A phenylalanine sat in a loop just beyond a helix of the target, a DUF4864 domain-containing protein from a Paracoccaceae bacterium. It belonged to a site that combined hydrophobic helical residues, basic side chains and the backbone of a strand. All structures and binding outcomes described here were computational predictions, not measurements.

Target sequence: MKTIIFSLFLLIWPTASFASDTDTIEIQETISQQISSFQVDDFEKAFTFASPSIKSMFGNSKNFGKMVRRGFPMVWRTKGVTYLELSILNGDPVQRVMITDINAEIFILNYIMTKTDKGWKIRGVTIDERPST

Starting nanobody (VHH) sequence: EVQLVESGGGLVQAGGSLRLFCAASGFTIRNRYMAWLRQAPGKRREWVALIMPRNITIYADSVKDRFTISRDNAKNTVSLQMNSLKPEDTAIYFCARLDGLTIALWGQGTQVTVSS

Predicted structure:
Amino acid sequence: MKTIIFSLFLLIWPTASFASDTDTIEIQETISQQISSFQVDDFEKAFTFASPSIKSMFGNSKNFGKMVRRGFPMVWRTKGVTYLELSILNGDPVQRVMITDINAEIFILNYIMTKTDKGWKIRGVTIDERPST
Amino acid sequence: EVQLVESGGGLVQAGGSLRLFCAASGFTIRNRYMAWLRQAPGKRREWVALIMPRNITIYADSVKDRFTISRDNAKNTVSLQMNSLKPEDTAIYFCARLDGLTIALWGQGTQVTVSS
């Protein structure tokens, strides 16, 4: 009664992050499909990728579309998308995304993701205020 | 302690004006997404106005051209100027902080009542 297999449970505990490979693909596909929808002004489809909290906040795809055009023009008309690291912040997956806008300017966006019974949804987006060098 | 406190609500005649204030404590409102929402009796809470970084503003159609959201970084307050008030504007008005467009914090609200 002296052998503790506690370290084995800790190893399994970090491997819960292994869902990150499949989750990473699904998260990035969700983000890509929403950005693609913006390029053709399909805000109804774009809104389906938003989490229930964002849907409740804006009420409909028309209001959501106004917010995107004014607040996030770099994803409304986008020249390039590069996926950076995926991390966990406060229990939520955060996908960093480098966006090149139509003026060739670079933005770093943080996509806060949540898993629902309908798949991965976008719960929030922030823009880094200091795109450096 | 992190909180939002709304004030400036009251009773006003239809066609009148009212200015709401939201005082933030425990954090700064500079370059944050801040919003006003409202809830009328028996109705769902609805978005009214959003102020984004660089003071980009957007309004619900029902209040556009009548309401103005603004912020005062020096006083750490968000305001809602409400003009041409209608009985339909009667509601509890809530100030909210959004983190990534998700409501992270809101206050207890302030009552606005517009009499006909």

Residues were numbered sequentially along each chain, without an antibody scheme. The loop phenylalanine, target F72, initially met binder Y33 and L101. The binder's CDR2 lay along target K66, M67 and R70, while CDR3 reached target M57 and V125. Each candidate was made from, and compared with, the best design so far, called the incumbent.

## Candidate 1: L98M

The CDR3 mutation L98M was computed to be unfavorable. Both leucine and methionine rested against target M57. Elsewhere, binder W47 gained contact with target F58, while binder D61 lost its salt bridge to target K62. That loss, or the cost of ordering a more flexible side chain, may have outweighed the added packing.

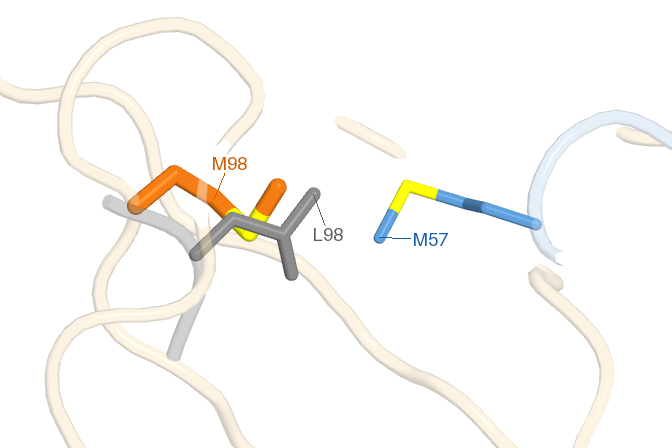
L98M beside target M57, with the old side chain in gray, the new one in orange and target residues in blue. Each close-up shows one of several predicted models, with close polar atoms joined by dashes; the description keeps to bonds found in a majority of the models.

## Candidate 2: M52Q

With M52Q in CDR2, computed binding went down sharply. Methionine had lain against target R70 and G71, whereas the glutamine variant could not be placed reliably. The two side chains are similar in length, so the polar amide was plausibly a poor substitute for a nonpolar surface at this helix end.

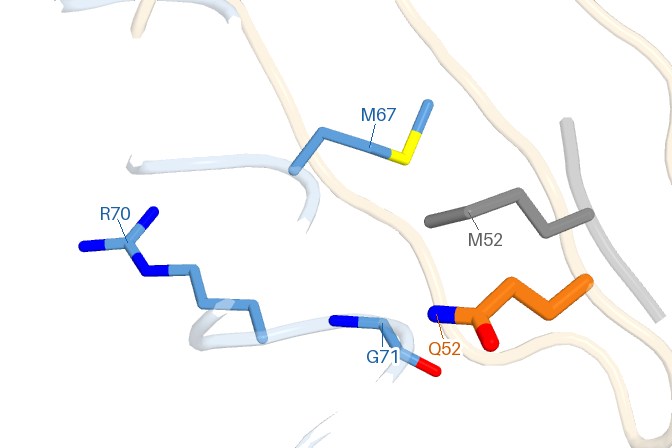
M52Q with target M67, R70 and G71.

## Candidate 3: G100R and L101E

Together, G100R and L101E in CDR3 were computed to be strongly unfavorable. Binder G100 had formed a backbone-to-backbone hydrogen bond with target V125, and binder L101 had touched target M67 and F72. No dependable complex emerged. Placing charges against largely nonpolar surface was a likely cost, though the effects of the mutations could not be separated.

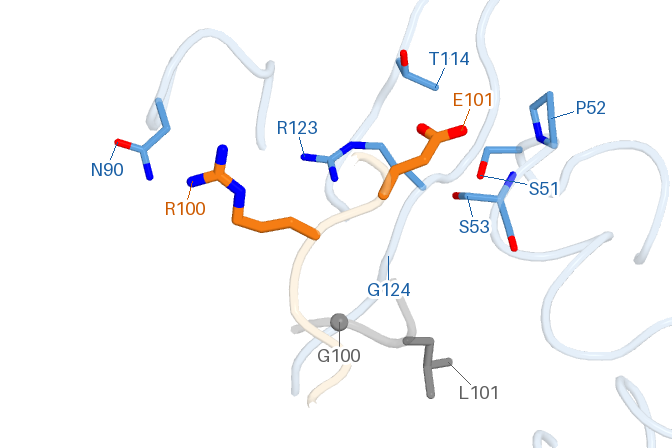
G100R and L101E, superimposed on the earlier design's pose, near target S53, R123 and G124.

## Candidate 4: G100W

With G100W in CDR3, computed binding went up. The glycine's backbone hydrogen bond gave way to broad packing, as tryptophan spread over target L89, V94, N110, I112 and G124 through T126. Burial of the large indole ring probably repaid the lost bond.

Other contacts shifted too. The backbone of binder Y59 gained a hydrogen bond to target K66, binder Y33 left target F72, and binder T102 exchanged its bond to the target R123 backbone for packing against target S53 and I54. This candidate became the incumbent.

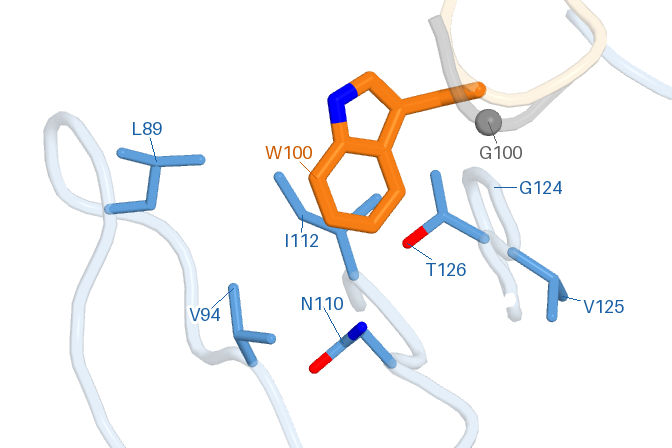
G100W among target L89, V94, N110, I112 and G124 through T126.

## Candidate 5: Y59E and W100G

Pairing Y59E in CDR2 with the reversion W100G was computed to be favorable. The tryptophan's packing disappeared, and glycine recovered its backbone bond with target V125. Binder E59 kept the backbone hydrogen bond to target K66 that tyrosine had made. Among other shifts, binder M52 moved from target R70 to F72, and binder L101 reached target I54.

This new incumbent differed from the start only by Y59E, so that mutation accounted for its advantage over the start. Glutamate may have complemented the positive charge of target K62, K66 and R70, although it formed no modelled salt bridge. Whether the reversion itself helped remained unknown.

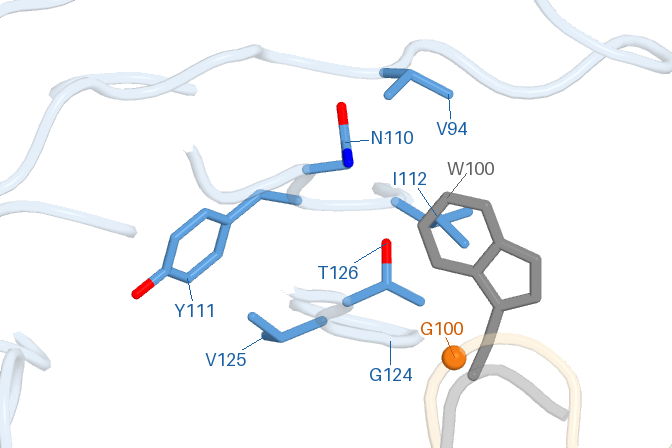
W100G with target V94, N110, I112 and G124 through T126.

## Candidate 6: Y33W

The CDR1 mutation Y33W sent computed binding down. Tyrosine had leaned on target T126, while tryptophan met target M67, G71 and F72 instead. Binder M52 lost target F72, binder L101 lost target F58, and binder T102 lost its hydrogen bond to target S53. The larger ring seemed to compete for surface that its neighbors already covered.

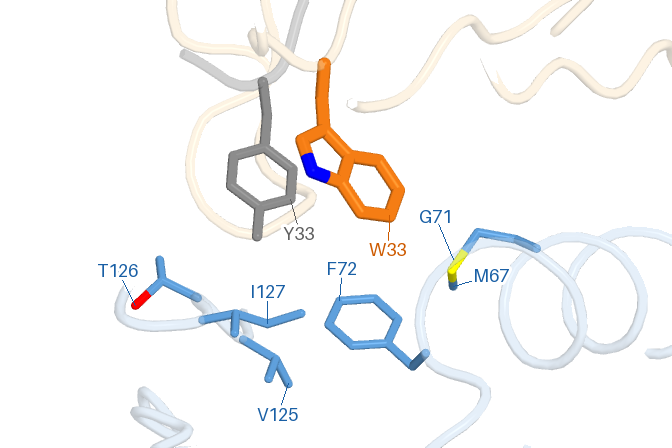
Y33W with target M67, G71, F72 and T126.

## Candidate 7: Y33T and T57S

When Y33T in CDR1 was combined with T57S in CDR2, computed binding went down. Tyrosine's contact with target T126 vanished, as did the backbone hydrogen bond from binder position 57 to target R70. Neither smaller replacement engaged the target consistently, and either loss could have mattered.

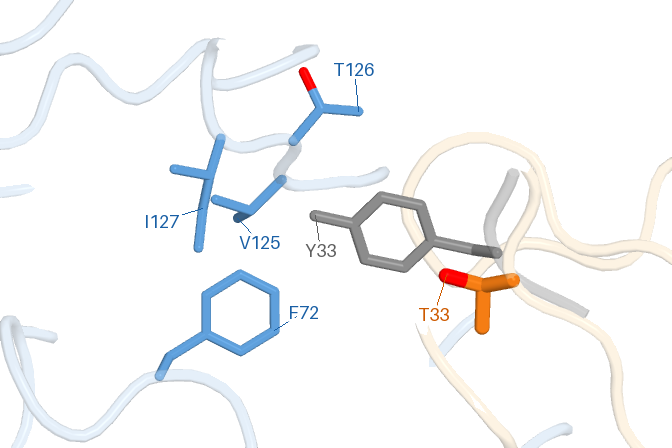
Y33T near target F72, V125, T126 and I127.

## Candidate 8: L101A

L101A in CDR3 was computed to be highly unfavorable. In the incumbent, leucine nestled among target I54, F58, M67 and F72. With alanine, the binder had no convincing placement. A methyl group was presumably too small to fill this hydrophobic pocket.

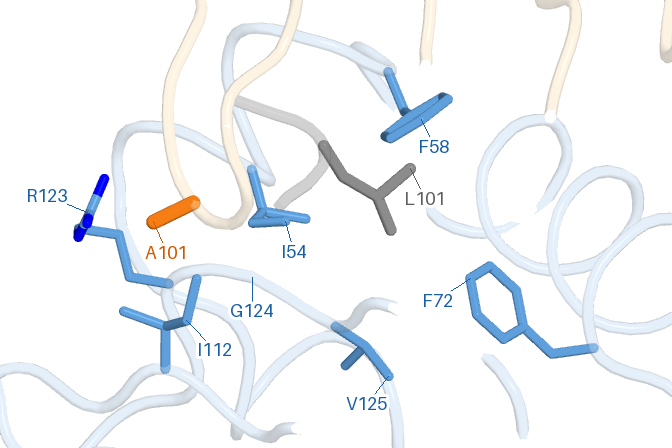
L101A, overlaid on the earlier design's pose, with target I54, F58, F72 and V125.

## Candidate 9: Y33T and L101P

With Y33T and L101P, computed binding went down steeply. The pair removed both the ring that touched target T126 and the leucine in the pocket, and the resulting complex was too uncertain to interpret. Proline restricts the backbone and lacks an amide hydrogen, so it might also have distorted CDR3 beside target V125. Its share of the decline was not isolated.

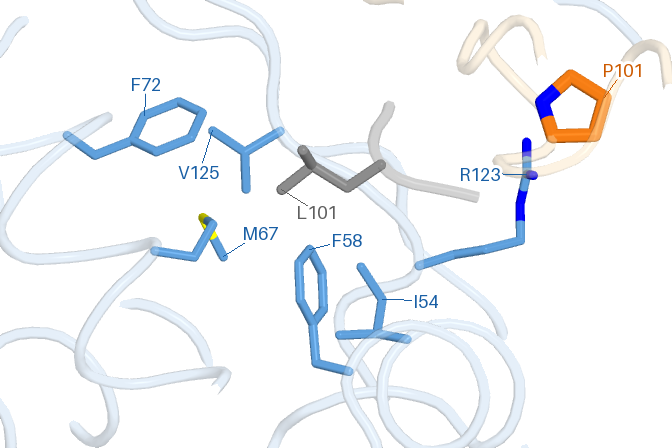
L101P, placed on the earlier design's pose, with target I54, F58, M67 and F72.

## Candidate 10: Y33A and I58W

The combination of Y33A in CDR1 and I58W in CDR2 was computed to be very unfavorable. Tyrosine had covered target T126, and isoleucine had fitted against target K66 and R70, whose long side chains offer nonpolar surface beneath their charges. No reliable arrangement was found for the variant. Crowding by tryptophan, a gap left by alanine, or both could have been responsible.

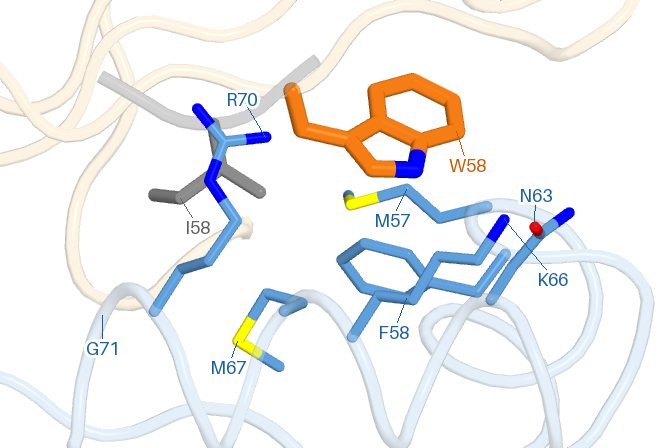
I58W with target F58, N63, K66, M67 and R70.

## Candidate 11: L101Y

After L101Y, computed binding went down by a wide margin. Tyrosine touched target I54, F58, M67 and F72, just as leucine had, so its partners alone did not explain the result. However, binder L37 lost target M57, binder M52 lost target F72, and binder T102 lost its bond to target S53. Accommodating a rigid ring with a polar hydroxyl may have unsettled the surrounding interface.

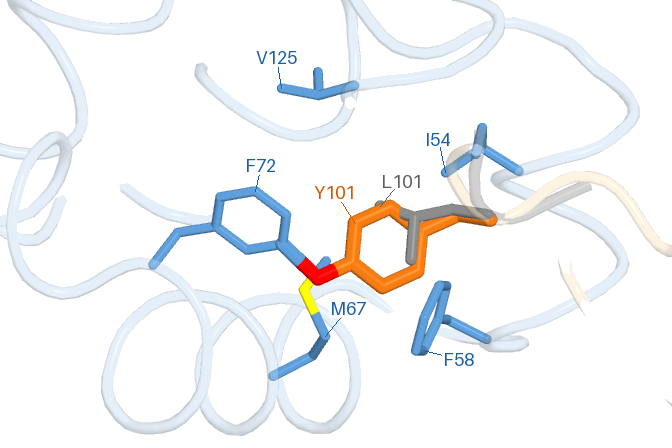
L101Y among target I54, F58, M67, F72 and V125.

## Candidate 12: Y33S and L101F

Y33S with L101F was computed to be strongly unfavorable. Serine made no lasting contact where tyrosine had met target T126. Phenylalanine retained target F58, M67 and F72 but missed I54, and the surrounding contacts lost with L101Y were lost again. This suggested that an aromatic ring fitted poorly even without a hydroxyl, although Y33S could also have contributed.

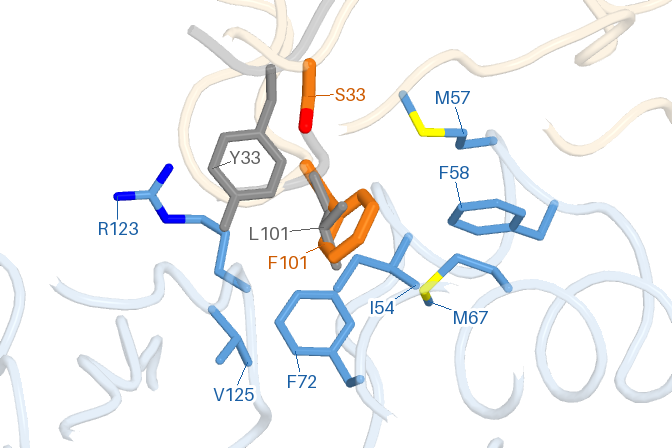
L101F and Y33S with target I54, F58, M67, F72 and V125.

## Candidate 13: G100D

The CDR3 mutation G100D drove computed binding far down. Aspartate lay against target I112, G124 and T126, and the backbone bond with target V125 was gone. Tryptophan had also given up that bond, in an earlier background, but had supplied extensive packing. Aspartate offered less surface and probably paid a penalty for stripping water from its charge.

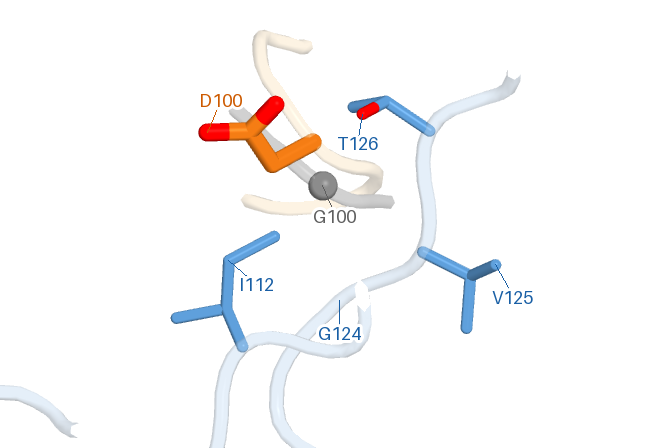
G100D beside target I112, G124, V125 and T126.

## Candidate 14: L101K

L101K was computed to be unfavorable by a large margin. Leucine had occupied the pocket lined by target I54, F58, M67 and F72, whereas the lysine variant yielded no trustworthy complex. Despite its hydrocarbon stem, lysine ends in a charge that would probably have found no suitable partner there.

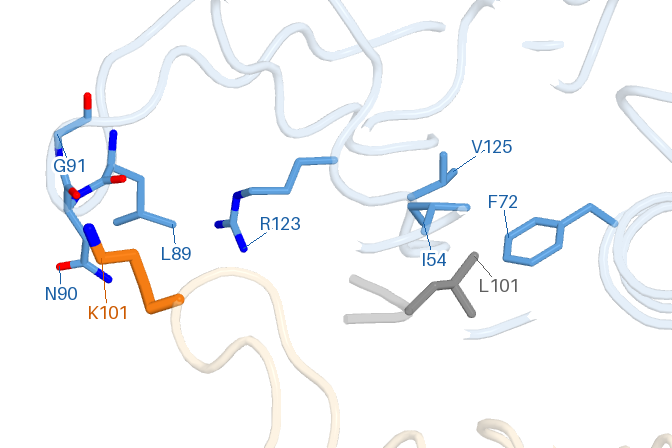
L101K, superimposed on the earlier design's pose, with target I54, F72, R123 and V125.

## Candidate 15: L101V

With L101V, computed binding went down greatly. Valine kept leucine's contacts with target I54, F58 and M67 but fell short of F72. Binder M52 also lost target F72, although binder Y33 gained it, and binder T102 lost its bond to target S53. Nonpolar character alone seemed insufficient without leucine's reach and shape.

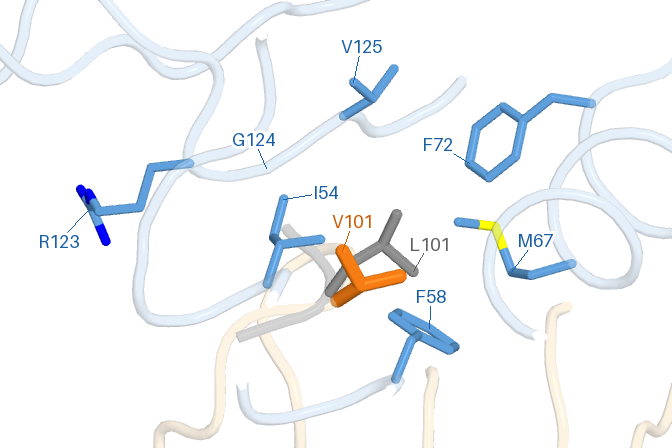
L101V among target I54, F58, M67 and F72.

## What the predictions favored

Candidate 5 was the best design overall. It carried only Y59E, and its computed binding was far above that of the start.

Final sequence: EVQLVESGGGLVQAGGSLRLFCAASGFTIRNRYMAWLRQAPGKRREWVALIMPRNITIEADSVKDRFTISRDNAKNTVSLQMNSLKPEDTAIYFCARLDGLTIALWGQGTQVTVSS

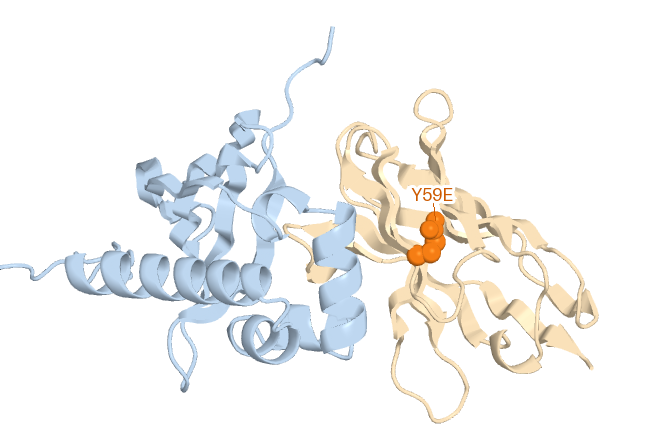
The final complex, with the target in pale blue, the binder in pale orange and the Y59E side chain as orange spheres.

The predictions favored leucine at binder position 101, seated among target I54, F58, M67 and F72. Beside it, position 100 suited either glycine, bonded to the target V125 backbone, or tryptophan spread over the strands, though tryptophan was tested only without Y59E.

Along the target's basic helix, the preferred binder had glutamate at 59, with D61 forming salt bridges to target K62 and K66. It retained methionine at 52 against target G71 and F72, tyrosine at 33 against target T126, and leucine at 98 against target M57. Binder L37, W47 and I103 also covered target M57, and binder R54 paired with target E129, but these were never varied.

The changes to avoid, by these predictions, were smaller, aromatic or charged residues at binder position 101, aspartate at 100 and glutamine at 52, followed by tryptophan at 33 and methionine at 98. Proline at 101, small residues at 33, serine at 57 and tryptophan at 58 appeared only in unfavorable pairs, so their individual costs remained uncertain.